# Shaping a nanobody against a DUF2922 protein

A glutamate in a loop of the target sets a negative charge beside a largely nonpolar patch, formed by that loop, a helix and a strand. The target is a DUF2922 domain-containing protein from Eubacteriales, possibly just one domain of it, and the binder is a nanobody.

Target sequence: MAEITKKNLVLTFGTGAGKEVKITIAKPKEGLTSGEISSAMTTIIAANALGEDSLVATKVSAKYVVQQTEAITLA

Starting nanobody: QVQLQESGGGLVQAGGSLRLSCAAAGRTSDIRIAGWFRQAPGKEREFVGTMRWSKGKTYYADSVKGRFIISRDNAKNTVYLQMNSLKPEDTAVYYCAAFVVDGGGTQYIMYWGQGTQVTVSS

Residues are numbered sequentially along each chain, without an antibody numbering scheme. All structures and changes in binding described here are predicted, and none is measured.

Initially, the binder's Tyr108 pairs its backbone with the target strand and hydrogen-bonds to that glutamate, Glu52. CDR1 and CDR2 face the target loop, while framework residues meet the helix. Each step mutates the best design so far, called the parent.

## Step 1: I33T

What happens when the binder's Ile33, in CDR1, becomes threonine?

Result: The variant comes out far ahead in the prediction and becomes the parent. Ile33 rests against target Ala49 and Leu50. Threonine keeps the Ala49 contact and adds a hydrogen bond to its backbone. Although the binder's Arg52 loses its own bond to Ala49, a small polar side chain seems to suit this exposed loop backbone better than a purely nonpolar one.

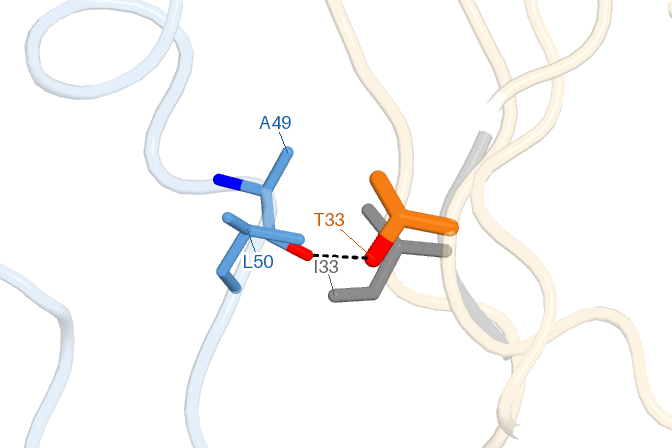
I33T beside target Ala49 and Leu50, with the old side chain gray, the new one orange and target residues blue. In every panel, a dashed line is a polar contact in that particular model; the text counts only contacts that most of the models share.

## Step 2: Y108W and I109A

How does CDR3 fare with tryptophan at 108 and alanine at 109?

Result: The pair is superior by the score and is carried forward. Tyr108 lies against target Val21, Ile23 and Leu50 and hydrogen-bonds to Gly51 and Glu52. Tryptophan trades those two bonds for packing, touching all five residues and preserving the backbone pairing with target Lys22 and Thr24. Position 109 only grazes the strand with either side chain. The broader ring plausibly covers the patch better, though the two mutations are not separated.

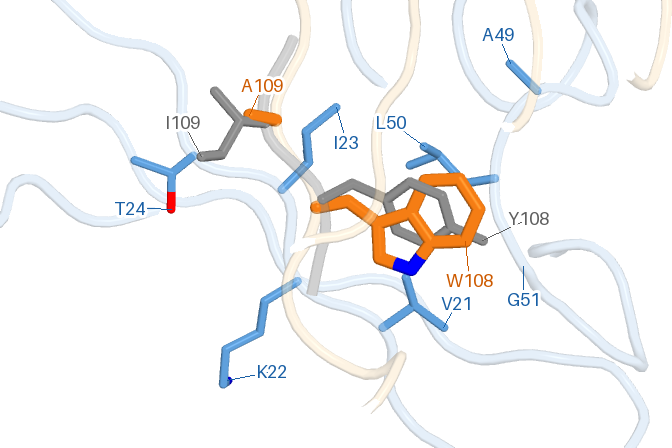
Y108W and I109A with target Val21 to Thr24 and Ala49 to Gly51.

## Step 3: T33Y and R52S

What follows from tyrosine at binder position 33 together with serine at 52, in CDR2?

Result: This design is far less likely to bind, by the model, and the parent stays. No reliable pose emerges. In the parent, Thr33 bonds to the backbone of target Ala49, while Arg52 bonds to those of Gly51 and Glu52 and leans on Leu55. Tyrosine may be too bulky or serine too short, and either could disturb the hold on the loop.

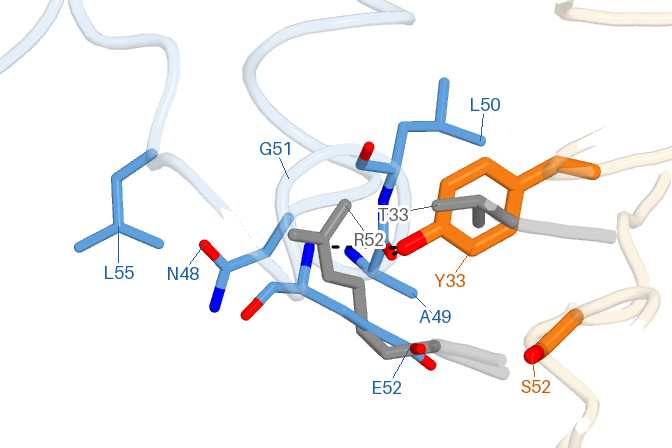
T33Y and R52S near target Asn48 to Glu52 and Leu55.

## Step 4: R52K and Y59R

What if the binder's CDR2 takes lysine at 52 and arginine at 59?

Result: The variant falls far behind in the prediction and is dropped. Lysine bonds to the backbones of target Asn48 and Gly51, but lacks arginine's contacts with Glu52 and Leu55. Arg59 touches target Asn48 as tyrosine does, while the binder's Trp108 loses contact with Glu52. Positive charge alone may not replace arginine's branched set of hydrogen-bond donors, although Y59R could also contribute.

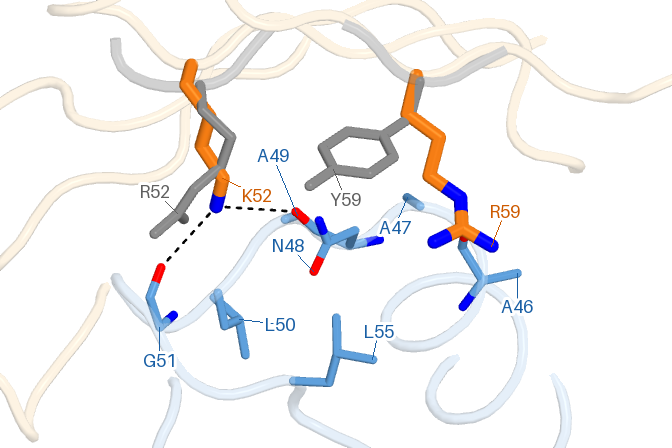
R52K and Y59R with target Ala46 to Gly51 and Leu55.

## Step 5: S54R and M110L

What do arginine at 54 in CDR2 and leucine at 110 in CDR3 bring?

Result: By the model, this variant is more likely to bind, and it becomes the parent. Ser54 has no lasting target contact, whereas arginine forms a salt bridge with target Glu52. Leucine retains methionine's packing against target Ile23 and Ile25 and restores a backbone bond to Thr24 lost in step 2. Both charge pairing and firmer strand pairing could help.

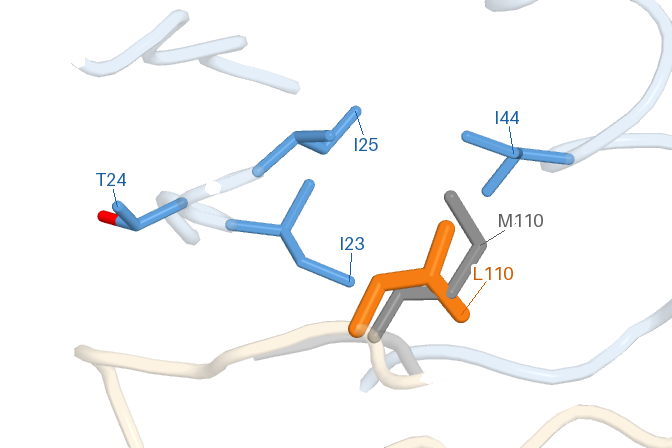
M110L beside target Ile23, Thr24, Ile25 and Ile44.

## Step 6: R32K and R52M

How does the binder respond to lysine at 32, in CDR1, and methionine at 52?

Result: The design is much inferior by the score and is set aside. The model cannot place it with confidence. In the parent, Arg32 forms a salt bridge with target Glu52, and Arg52 bonds to the backbones of Ala49, Gly51 and Glu52. Methionine's side chain cannot donate such bonds, a likely cost, though lysine's effect is not isolated.

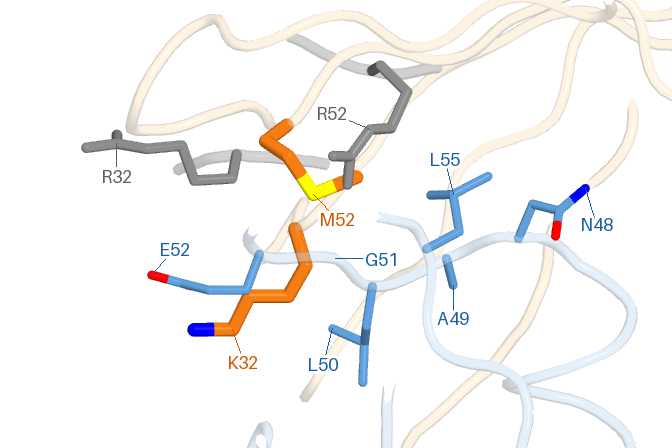
R52M and R32K near target Asn48 to Glu52 and Leu55.

## Step 7: T33V and Y59F

What is the effect of removing the hydroxyls at binder positions 33 and 59?

Result: The prediction puts this pair far behind, so the parent is unchanged. Valine still touches target Ala49 but loses threonine's hydrogen bond, and the binder's Arg52 loses its bond to the Glu52 backbone. Phe59 keeps tyrosine's contact with target Asn48. Since valine is about threonine's size, this and step 1 suggest that the hydroxyl at 33 matters, without excluding a cost from Y59F.

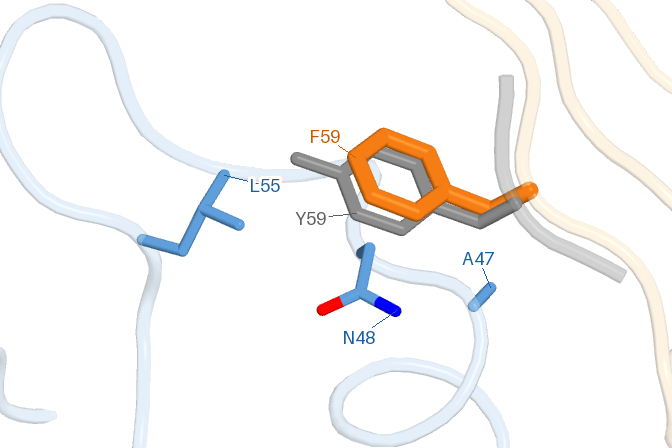
Y59F beside target Ala47, Asn48 and Leu55.

## Step 8: T50V and F99W

How do valine at 50 in CDR2 and tryptophan at 99 in CDR3 affect the binder?

Result: They make it far less likely to bind, by the model, and neither is kept. No dependable pose is found. The parent's Thr50 bonds to the backbone of target Ala47, which valine's side chain cannot do. Its Phe99 sits against target Ile23, Ile44 and Ala49, where tryptophan may fit poorly. Either could explain the loss.

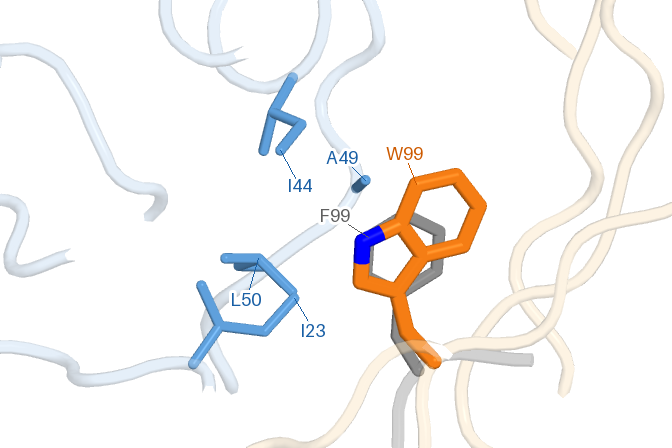
F99W among target Ile23, Ile44, Ala49 and Leu50.

## Step 9: V101P and W108F

What happens with proline at 101 and phenylalanine at 108, both in CDR3?

Result: By the score, the variant is far inferior and is discarded. Proline loses valine's faint contact with target Glu52. Phe108 keeps the strand pairing and touches target Val21 and Leu50, but leaves Ile23, Gly51 and Glu52. The binder also loses the Arg32 salt bridge and two Arg52 bonds. The smaller ring may support the target loop less well, or proline may reshape CDR3.

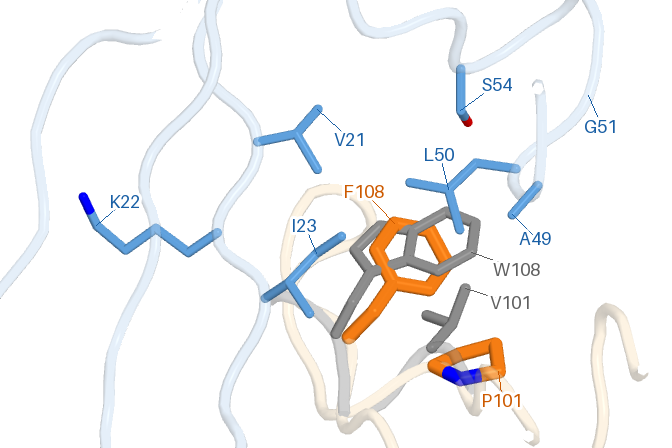
W108F and V101P with target Val21 to Ile23, Ala49 to Gly51 and Ser54.

## Step 10: R52T and Y59I

How does CDR2 do with threonine at 52 and isoleucine at 59?

Result: It comes out well behind in the prediction, a large loss, and the parent remains. The variant has no trustworthy pose. Threonine is probably too short to reproduce Arg52's three bonds to the target loop backbone, while isoleucine replaces the ring that lies against target Asn48. Their separate costs are unknown.

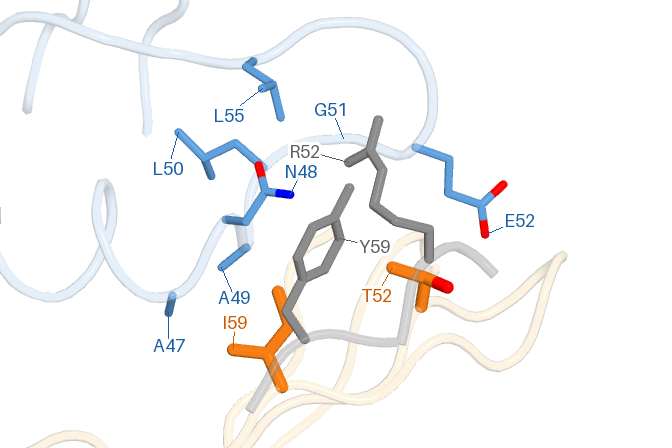
R52T and Y59I near target Ala47 to Glu52 and Leu55.

## Step 11: R54H and W108E

What if the binder carries histidine at 54 and glutamate at 108?

Result: The model rates binding as far less likely, and both mutations are dropped. It finds no convincing pose. Histidine is mostly uncharged at neutral pH, making it a doubtful substitute in Arg54's salt bridge with target Glu52. Glutamate would put a negative charge on the nonpolar patch that Trp108 covers, close to that same acidic residue.

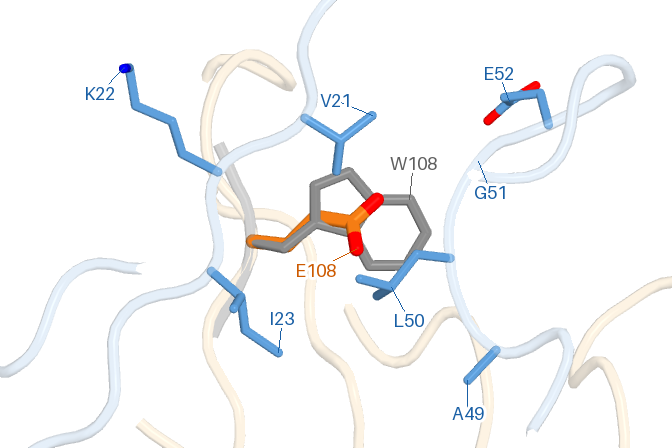
W108E near target Val21 to Ile23 and Ala49 to Glu52.

## Step 12: G105Q and T106W

What comes of enlarging CDR3 positions 105 and 106 to glutamine and tryptophan?

Result: This variant comes out ahead in the prediction and takes over as parent. Gly105 hardly reaches target Glu52, whereas glutamine rests against it. Trp106 preserves threonine's backbone bond with target Lys22 and adds packing on Lys19 and Val21. Covering more surface while keeping the strand paired probably helps, with the credit undivided between the mutations.

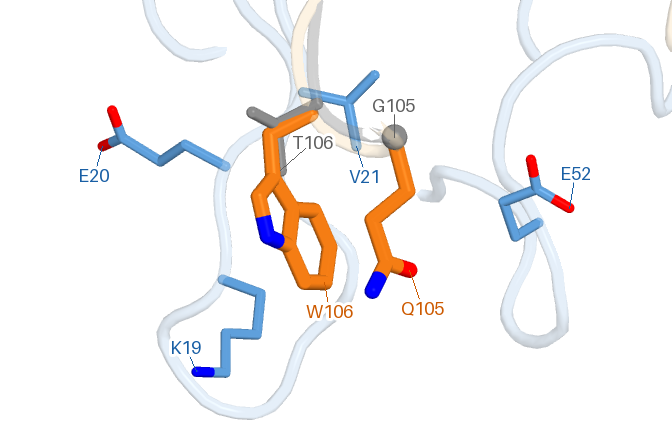
T106W and G105Q beside target Lys19, Glu20, Val21 and Glu52.

## Step 13: D102L

Does it matter if the binder's Asp102, in CDR3, becomes leucine?

Result: The two designs are about level by the score, and the parent is retained. Neither side chain makes a persistent target contact, which may explain why removing the charge matters so little. The binder's Phe99 loses contact with target Ile44 without evident cost.

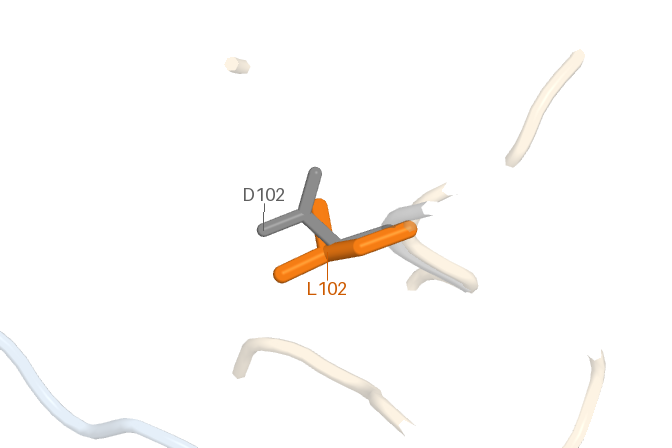
D102L, with no target residue close enough to be drawn.

## Step 14: R52S and F99L

How does the binder fare with serine at 52 and leucine at 99?

Result: The pair lands far behind in the prediction and is not adopted. Its placement is uncertain. Serine probably cannot span the target backbone at Ala49, Gly51 and Glu52 as arginine does. Leucine offers less surface than Phe99 to target Ile23, Ile44 and Ala49, so both mutations may contribute.

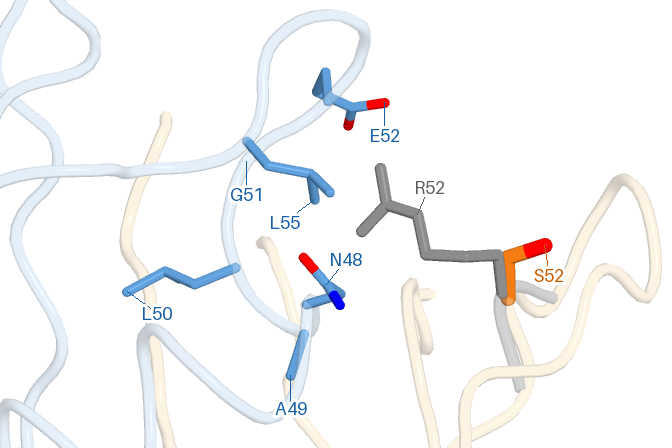
R52S near target Asn48 to Glu52 and Leu55, with the variant laid onto the parent's pose.

## Step 15: R32K and W108F

What follows when binder positions 32 and 108 become lysine and phenylalanine?

Result: The variant is far inferior by the score, and the parent holds. The nanobody docks differently. Lys32 meets target Ile23 and the Thr24 backbone instead of forming arginine's salt bridge with Glu52. Phe108 leaves the strand pairing and touches target Ile25, Ala40 and Ile44. Together the mutations seem to weaken the anchors of the parent's pose.

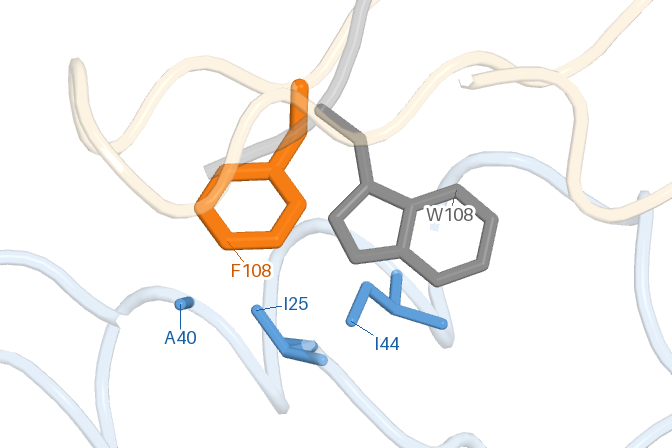
W108F with target Ile25, Ala40 and Ile44, the parent laid onto the new pose.

## Step 16: W106T and W108Y

What happens if CDR3 returns to threonine at 106 and tyrosine at 108?

Result: The design is less likely to bind, by the model, and is not kept. Backbone pairing survives, but Thr106 gives up packing on target Lys19 and Val21, and Tyr108 lacks tryptophan's contacts with Ile23, Gly51 and Glu52. The binder's Arg52 also loses two backbone bonds. Reduced coverage is a plausible cause, consistent with steps 2 and 12.

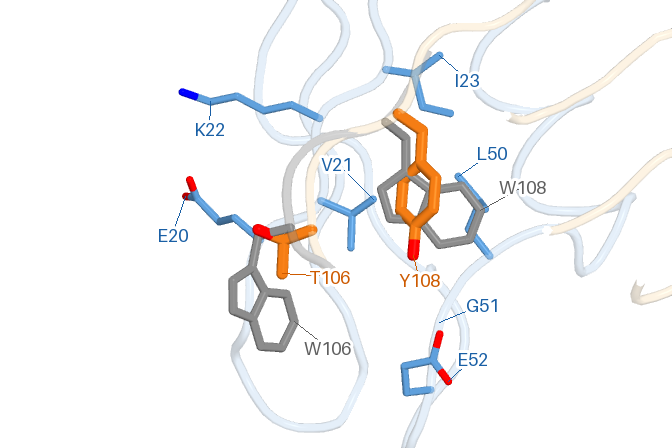
W108Y and W106T with target Glu20 to Ile23 and Leu50 to Glu52.

## What the target wants from a binder

The best design comes from step 12 and carries I33T, S54R, G105Q, T106W, Y108W, I109A and M110L. It is far ahead of the start in the prediction, with a confidently modelled interface.

Final nanobody: QVQLQESGGGLVQAGGSLRLSCAAAGRTSDIRTAGWFRQAPGKEREFVGTMRWRKGKTYYADSVKGRFIISRDNAKNTVYLQMNSLKPEDTAVYYCAAFVVDGGQWQWALYWGQGTQVTVSS

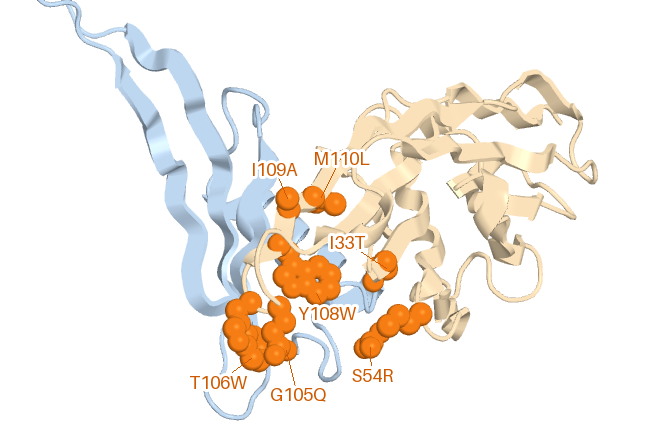
The whole final complex, with the target pale blue, the binder pale orange and side chains that differ from the start as orange spheres.

Along the target strand, the predictions favor a CDR3 that pairs with the Lys22 and Thr24 backbone and covers the nearby nonpolar surface, using tryptophans at 106 and 108, leucine at 110 and phenylalanine at 99. Against the loop backbone and helix end, they favor hydrogen-bond donors: the binder's Thr33, Thr50 and Arg52. Around target Glu52, they favor arginines at binder positions 32 and 54. The framework's Phe37, Glu44 and Phe47 meet the helix but are never varied.

The predictions argue against replacing Arg52, removing the hydroxyl at 33 or 50, resizing Phe99, or putting a smaller ring or an acid at 108. Most of this evidence comes from paired mutations, and the clearest single gain in predicted binding comes from the small, hydrogen-bonding threonine at 33.